Reading a Designed Interface: A Minibinder Against a DUF1569 Domain-Containing Protein

The target is a DUF1569 domain-containing protein from Bacteroidota; the sequence used may be only one domain of it. The binder is a minibinder of 72 residues.

Target sequence: MKNNLSDPASVQQVCKRLDKLTQGHKNLWGRMNPTEMLLHCNLCNTQLLEAHYDVKKPTAKQYIMKLLGLYLKPHFPKNRKGATRNDTAGTVLAIDFDEQLCRCKAILNRIPRHRKPITLPHPVFGSLTNKEWGRAAWKHMDHHLRQFGV
Starting design: MSLKEQMEEAVQEALETLEKEGASPEGINEFKEIIEYLYDYYPPSGATKESVEEFKKDVKLALDLMLKLINQ

Here is the predicted structure of the unmutated complex.
Amino acid sequence: MKNNLSDPASVQQVCKRLDKLTQGHKNLWGRMNPTEMLLHCNLCNTQLLEAHYDVKKPTAKQYIMKLLGLYLKPHFPKNRKGATRNDTAGTVLAIDFDEQLCRCKAILNRIPRHRKPITLPHPVFGSLTNKEWGRAAWKHMDHHLRQFGV
Amino acid sequence: MSLKEQMEEAVQEALETLEKEGASPEGINEFKEIIEYLYDYYPPSGATKESVEEFKKDVKLALDLMLKLINQ
Repeated sequence: MKNNLSDPASVQQVCKRLDKLTQGHKNLWGRMNPTEMLLHCNLCNTQLLEAHYDVKKPTAKQYIMKLLGLYLKPHFPKNRKGATRNDTAGTVLAIDFDEQLCRCKAILNRIPRHRKPITLPHPVFGSLTNKEWGRAAWKHMDHHLRQFGV
Repeated sequence: MSLKEQMEEAVQEALETLEKEGASPEGINEFKEIIEYLYDYYPPSGATKESVEEFKKDVKLALDLMLKLINQ
């Protein structure tokens, strides 16, 4: 399934892009350095795999935003803030770039093997199916890789 | 009319349509939140002729979807 992290081939493609990333890469937008971006992605993708929530029916707003942001637009917007608990900008110290990169690839490879329904609500789109989450997670990784030109 | 004013006009026309079709105050507010989301894709400060055209298409789509949901 092209551009969807529920597909192992898409995970491998993202991992190849991650292998181009170095600790010294400069962001093209936003406030994170590469290590902070990897930590941010690792927090988000771990929540996707491990969170347990009551599933709620999407609102009209969430449904419309999903059609626009997940399917119509090719990329997520550059200027939208994520959840505060995942904001890693400025958390600088004692973080090993190589460790976070290794973790990122490991976590990403768990996504296509995840069989249980994902119950994490997307902050903009609300409840998503596992297939829809695979697309959203791909777009999120693509967004941050593009943030560093990779 | 400036490009920013064209964007504002498109939003105002969509809001007027929602009001005419009986949208609740909550529905109007939700549509405004969708418009704020679209401004993340199409910042008015960086408007071009092309981005205004794409913005108008997305506003029209959002309006049509909202009207369908209201009428169900």

Every structure and every outcome below comes from computation; nobody has tested any of it at the bench.

The binder uses two of its helices, helix 2 and helix 3, to cover a target surface made of one helix, residues 60 to 72, and nearby loops. That surface mixes greasy residues (Ile64, Met65, Leu67, Leu68) with positive charge (Lys61, Lys73, Arg80). On binder helix 2, Glu30 and Glu33 lie against target Lys61, and Glu33 also forms a salt bridge with it. Ile34 packs against Lys61, Ile64 and Met65, while Tyr37 reaches Met65, Gly69, Arg80 and Val124. Asp40 pairs with Arg80 and rests on Pro77. Tyr41 packs on Lys73 and Pro77 and hydrogen-bonds to the backbone of His75. Just past the helix, Tyr42 hydrogen-bonds to Lys73. On helix 3, Asp58 forms a salt bridge with Lys73, and Leu65, Met66 and Leu69 gather around Ile64. In each round below, mutations are made to the best design so far, called the reference.

1. The first round combines two mutations, Y42N in the loop after helix 2 and M66F on helix 3. Together they are predicted to strengthen binding by a large margin, and both carry forward. Asn42 gives up the hydrogen bond to target Lys73 and only grazes it, while Glu54 of the binder gains a salt bridge with that same lysine. Phe66 still packs on Ile64, as Met66 did. The new salt bridge may help, but the pair cannot be split into separate contributions.

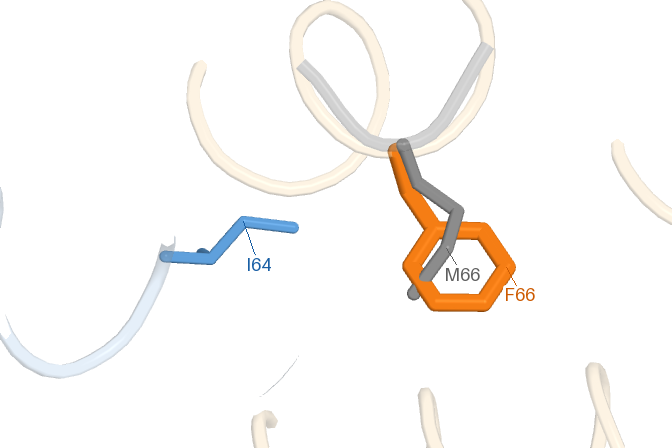
Close-up of M66F, with the old side chain in gray, the new one in orange and target Ile64 in blue. Each close-up shows one of several predicted models, with close polar atoms joined by dashes; the text counts only contacts that most of the models share.

2. Next come E30M on helix 2 and L61M on helix 3. The pair is predicted to weaken binding greatly, so Glu30 and Leu61 stay. On contacts alone this is surprising: Met30 packs on target Ala60 and Lys61, where Glu30 made only light contact with Lys61, and Met61 sits more firmly on Leu68 and Leu72 than Leu61 did. One possible reason is the loss of a negative charge beside Lys61, though the two mutations were not separated.

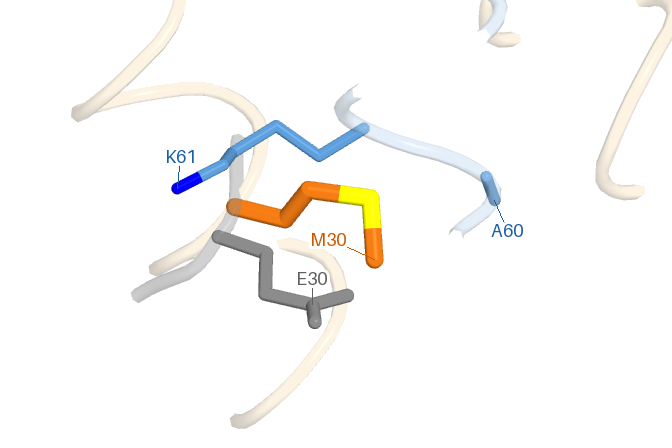
Close-up of E30M, with target Ala60 and Lys61.

3. The mutation here is D58F, on helix 3. It is predicted to destabilize the complex, a plain setback, and Asp58 is kept. Asp58 forms a salt bridge with target Lys73; Phe58 instead packs on Leu68, Leu72 and Lys73, and Leu65 of the binder loses its contact with Leu67. The extra greasy contact apparently does not repay the lost charge pairing.

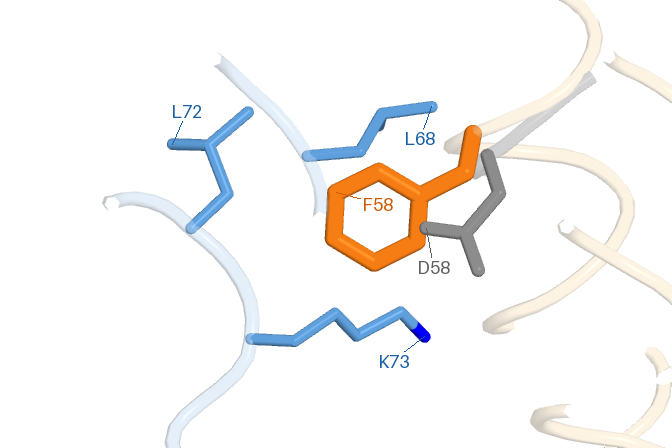
Close-up of D58F, with target Leu68, Leu72 and Lys73.

4. Two helix 2 residues change together: I34K and D40S. The model predicts a drastic loss of binding, and the reference stands. Ile34 had packed on target Lys61, Ile64 and Met65, and Asp40 had paired with Arg80 and touched Pro77. With both replaced, neither new side chain can be placed reliably against the target. Lysine at 34 would put a positive charge near Lys61, which probably hurts, but the share owed to each mutation is unknown.

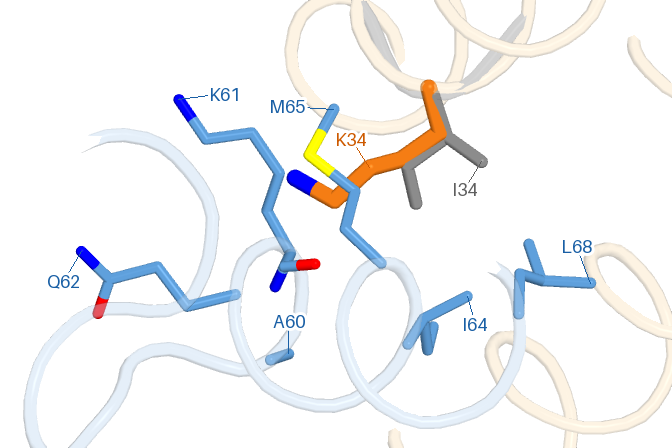
Close-up of I34K, laid onto the earlier design's pose, with target Ala60, Lys61, Gln62, Ile64, Met65 and Leu68.

5. E54L replaces a charged residue on helix 3 with a greasy one. It is predicted to weaken binding, clearly though not drastically, so Glu54 remains. Glu54 holds a salt bridge with target Lys73, and Leu54 settles into no lasting contact at all. The likely reason is simple: leucine has no charge to offer a lysine.

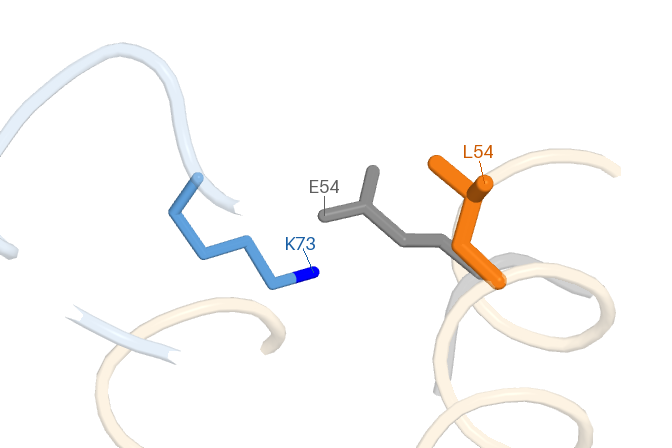
Close-up of E54L, with target Lys73.

6. Position 58 changes again, this time by D58M. The complex is predicted to be plainly destabilized, and Asp58 stays in the reference. Met58 makes only slight contact with target Leu68 and Lys73 in place of the salt bridge to Lys73. Elsewhere, Tyr37 loses Val124 and Leu65 loses Leu67. As with phenylalanine, an uncharged side chain here seems a poor exchange for aspartate.

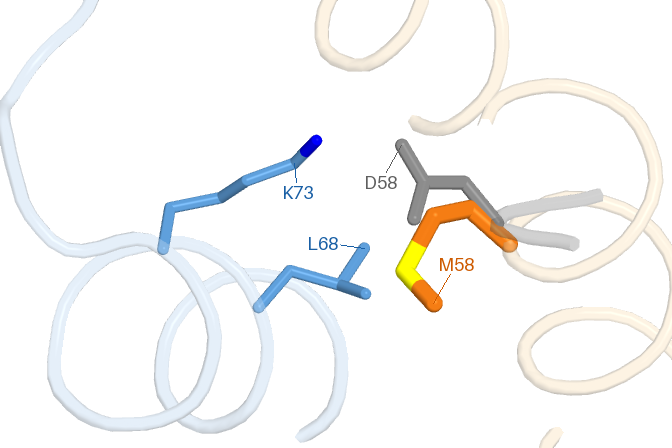
Close-up of D58M, with target Leu68 and Lys73.

7. The mutation is A62S, a small change on helix 3. It is predicted to strengthen binding, a plain gain, and Ser62 joins the reference. Ala62 lightly touched target Ile64; Ser62 lightly touches Ile64 and Leu68. Phe66 also gains packing on Ala60, while Tyr41 loses its hydrogen bond to the His75 backbone and Leu65 loses Leu67. With contacts both won and lost, the gain has no clear explanation.

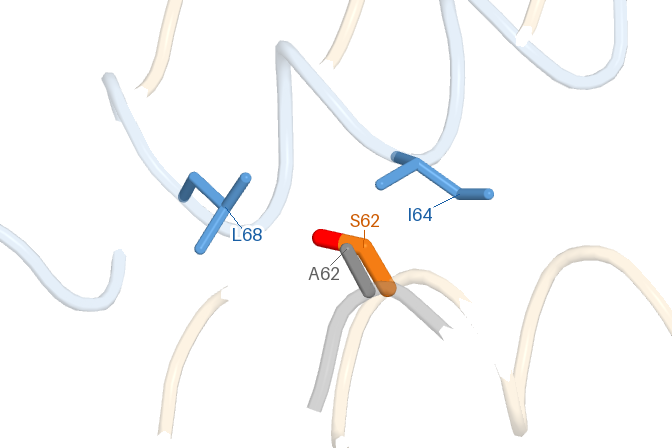
Close-up of A62S, with target Ile64 and Leu68.

8. I34S changes position 34 on its own. Binding is predicted to weaken severely, and Ile34 is retained. The isoleucine packs on target Lys61, Ile64 and Met65, whereas the serine has no reliable placement there. Serine is smaller and more polar, so it probably cannot fill the greasy space that isoleucine occupies.

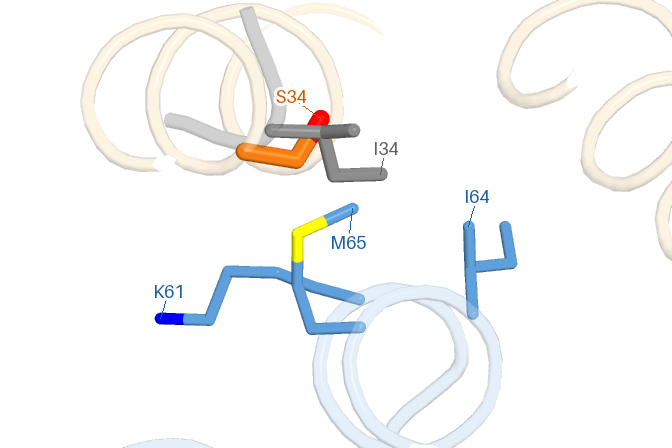
Close-up of I34S, with target Lys61, Ile64 and Met65.

9. Y41L, near the end of helix 2, swaps an aromatic residue for an aliphatic one. The prediction is a large loss of stability for the complex, and the tyrosine stays. Leu41 still packs on target Lys73 and Pro77, just as Tyr41 does in this reference, and Tyr37 merely trades Val124 for Pro77. These contacts do not account for so large a drop; the loss of the aromatic ring and its polar hydroxyl may matter.

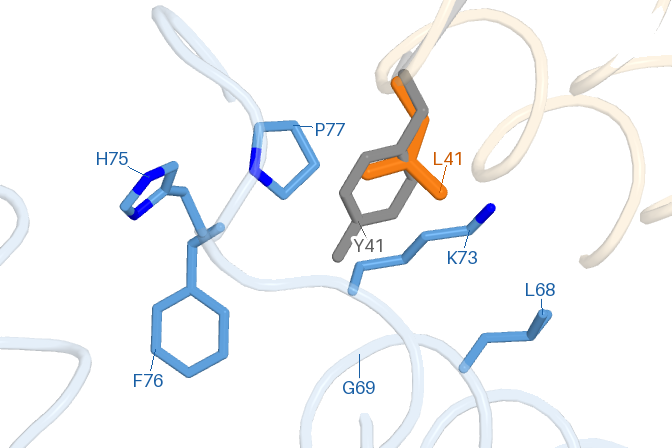
Close-up of Y41L, with target Leu68, Gly69, Lys73, His75, Phe76 and Pro77.

10. In this round E33F puts an aromatic side chain where helix 2 had an acid. It is predicted to weaken binding by a wide margin, so Glu33 is unchanged. Glu33 both packs on target Lys61 and forms a salt bridge with it, while Phe33 finds no dependable position. Losing the negative charge opposite a lysine is the probable cost.

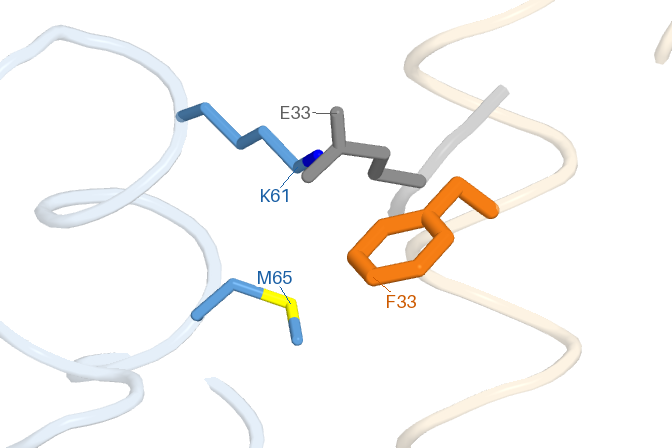
Close-up of E33F, with target Lys61 and Met65.

11. Two helix 3 mutations arrive together, E54D and F66I. The complex is predicted to be strongly destabilized, and neither is kept. Asp54 preserves the salt bridge with target Lys73, but Ile66 packs only on Ile64, where Phe66 also covered Ala60. Leu38 of the binder loses Leu68 as well. The smaller side chain at 66 may contribute, yet the pairing leaves that unproven.

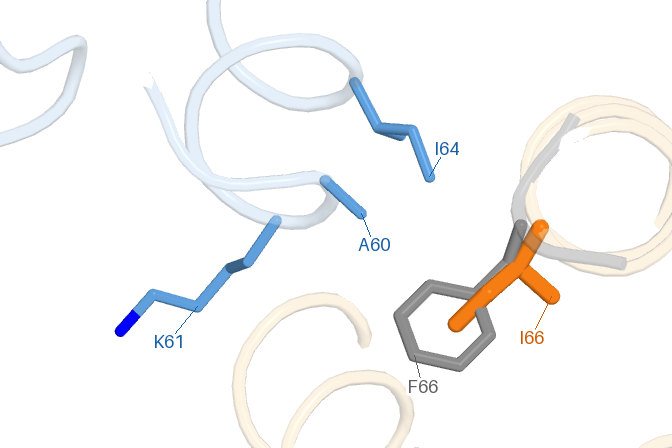
Close-up of F66I, with target Ala60, Lys61 and Ile64.

12. F66M restores the residue the starting design had at this position. Predicted binding is essentially unchanged, and the reference keeps Phe66. Met66 holds on to target Ile64 but gives up Ala60, and Leu69 loses Tyr63. In return, Tyr41 regains its hydrogen bond to the His75 backbone and Leu65 regains Leu67. The gains and losses appear to balance.

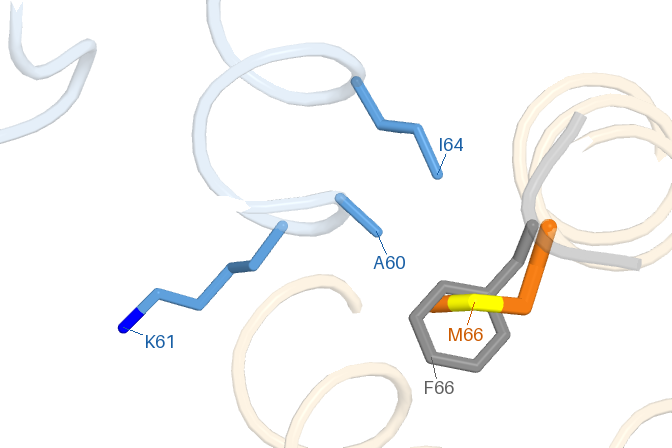
Close-up of F66M, with target Ala60, Lys61 and Ile64.

13. E33K reverses the charge at position 33, and F66M accompanies it. The two are predicted to weaken binding profoundly, so Glu33 and Phe66 remain. Lys33 still packs on target Lys61 but has no salt bridge with it, and Leu38 loses Leu68, while Leu65 gains Leu67. Since F66M alone made little difference, E33K is the likelier culprit, with two positive charges now side by side.

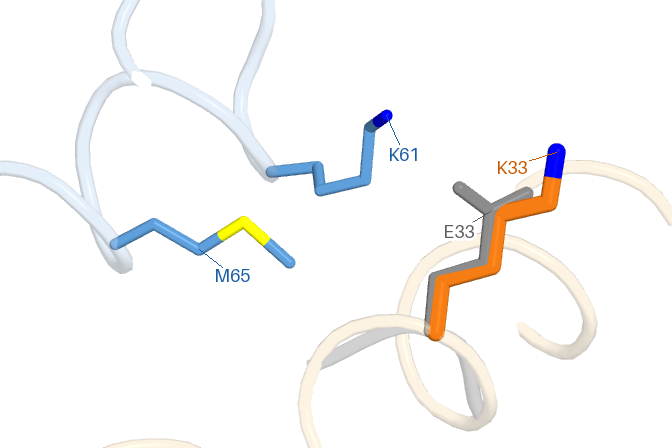
Close-up of E33K, with target Lys61 and Met65.

14. E30D shortens an acidic side chain on helix 2 and keeps its charge. It is predicted to stabilize the complex, a plain improvement, and Asp30 enters the reference. Asp30 packs on target Lys61 as Glu30 did. Away from the mutation, Tyr41 recovers its hydrogen bond to the His75 backbone, which may account for part of the gain.

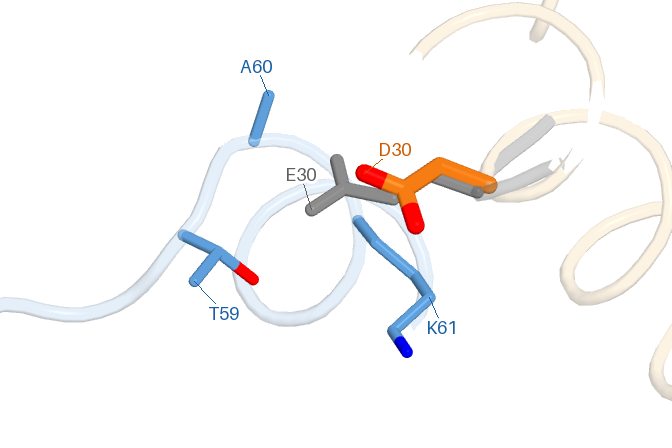
Close-up of E30D, with target Thr59, Ala60 and Lys61.

15. I34T and Y41W alter two helix 2 residues at once. Binding is predicted to fall sharply, and both original residues stay. In the reference, Ile34 packs on target Lys61 and Ile64, and Tyr41 packs on Lys73, Phe76 and Pro77 while hydrogen-bonding to the His75 backbone. Neither replacement can be placed with confidence. Tryptophan is bulkier than tyrosine and may not fit, but this round cannot say which mutation does more harm.

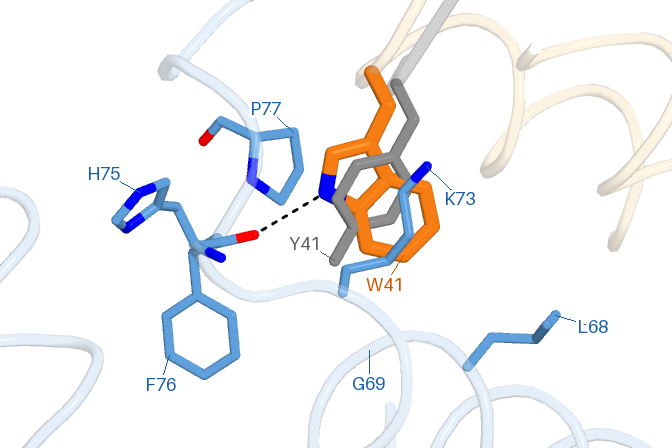
Close-up of Y41W, with target Leu68, Gly69, Lys73, His75, Phe76 and Pro77.

16. With Y41N, position 41 alone changes. The complex is predicted to be far less stable, and Tyr41 is kept. Asn41 packs only on target Lys73, losing Phe76, Pro77 and the hydrogen bond to the His75 backbone; Tyr37 also swaps Val124 for Leu68. Asparagine is polar but small and has no ring, so it probably cannot cover the same surface.

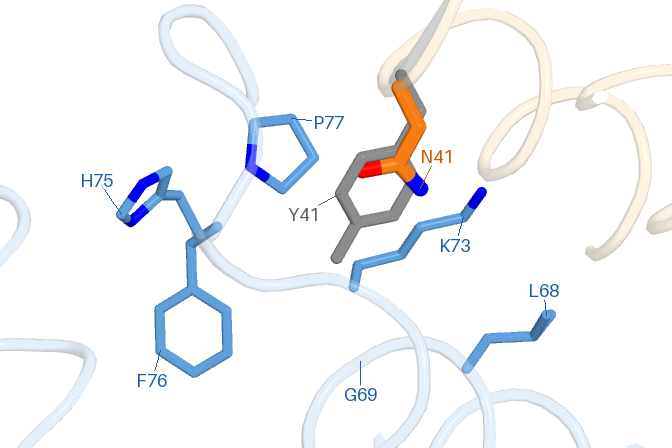
Close-up of Y41N, with target Leu68, Gly69, Lys73, His75, Phe76 and Pro77.

17. L65F enlarges a greasy residue on helix 3. It is predicted to weaken binding heavily, and Leu65 remains. Phe65 keeps target Ile64 and adds Leu67, so its own contacts look better rather than worse. The only listed loss is Tyr41's contact with Phe76. Extra bulk may strain the packing, but the contacts do not show it.

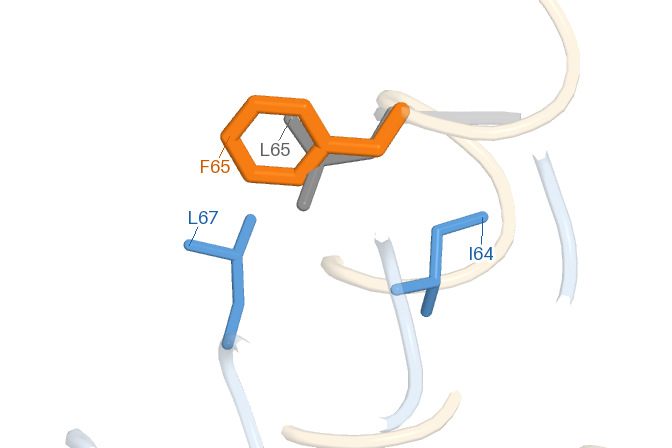
Close-up of L65F, with target Ile64 and Leu67.

18. D40Y on helix 2 is paired with S62V on helix 3. Together they are predicted to destabilize the complex greatly, and neither is adopted. Tyr40 packs on target Pro77, Asn79 and Arg80 but lacks Asp40's salt bridge with Arg80, and Val62 loses the light contacts of Ser62. Tyr37 also gives up Gly69 and Val124, and Phe66 gives up Ala60. The missing charge pair may matter, though the two effects are not separated.

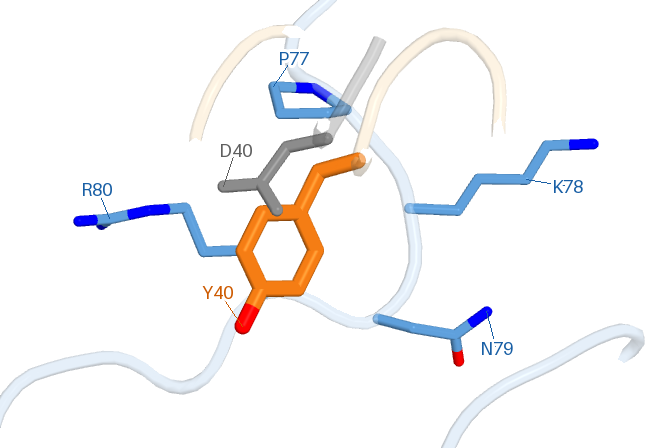
Close-up of D40Y, with target Pro77, Lys78, Asn79 and Arg80.

The best design is therefore the reference from round 14, which carries E30D, Y42N, A62S and M66F. It is predicted to bind far more strongly than the starting design, through an interface modelled with confidence.

Final design: MSLKEQMEEAVQEALETLEKEGASPEGINDFKEIIEYLYDYNPPSGATKESVEEFKKDVKLSLDLFLKLINQ

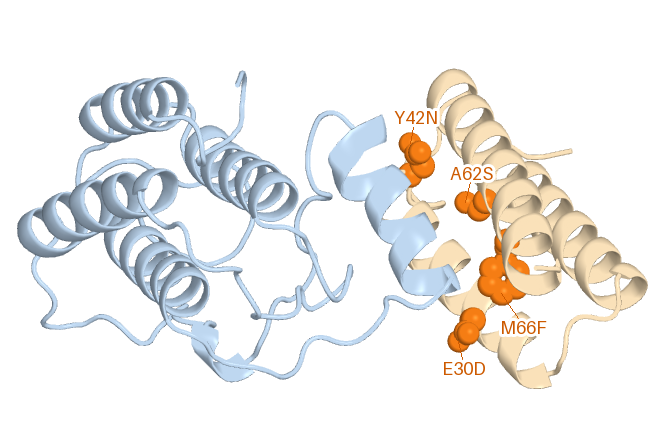
The whole final complex, with the target in pale blue, the binder in pale orange and the side chains that differ from the start as orange spheres.

What does this target want from a binder? Above all, the predictions favor negative charge opposite its lysines. Glu33 answers Lys61, and neither phenylalanine nor lysine replaces it well. Asp58 and Glu54 answer Lys73, and uncharged replacements at either position are predicted to cost binding. At position 30 a short acid, aspartate, looks best; methionine fared badly there, but only alongside another mutation. Asp40 pairs with Arg80 and is probably worth keeping, although it was never changed alone.

Between these charges the target asks for well-fitted greasy side chains. Ile34 should stay aliphatic, since serine alone is predicted to be very costly, and lysine and threonine failed in company. Leucine suits position 65 better than phenylalanine. Position 66 accepts phenylalanine or methionine about equally, while isoleucine remains in doubt. Tyr41 appears to need both its ring and its polar group: leucine and asparagine each fall well short, and tryptophan did poorly in a pair. Serine is favored at 62, for reasons the contacts leave open.

The thing to avoid is trading a charge pair for greasy surface, or judging a mutation by its new contacts alone. Several replacements here touch as much of the target as before, or more, and are still predicted to bind less well.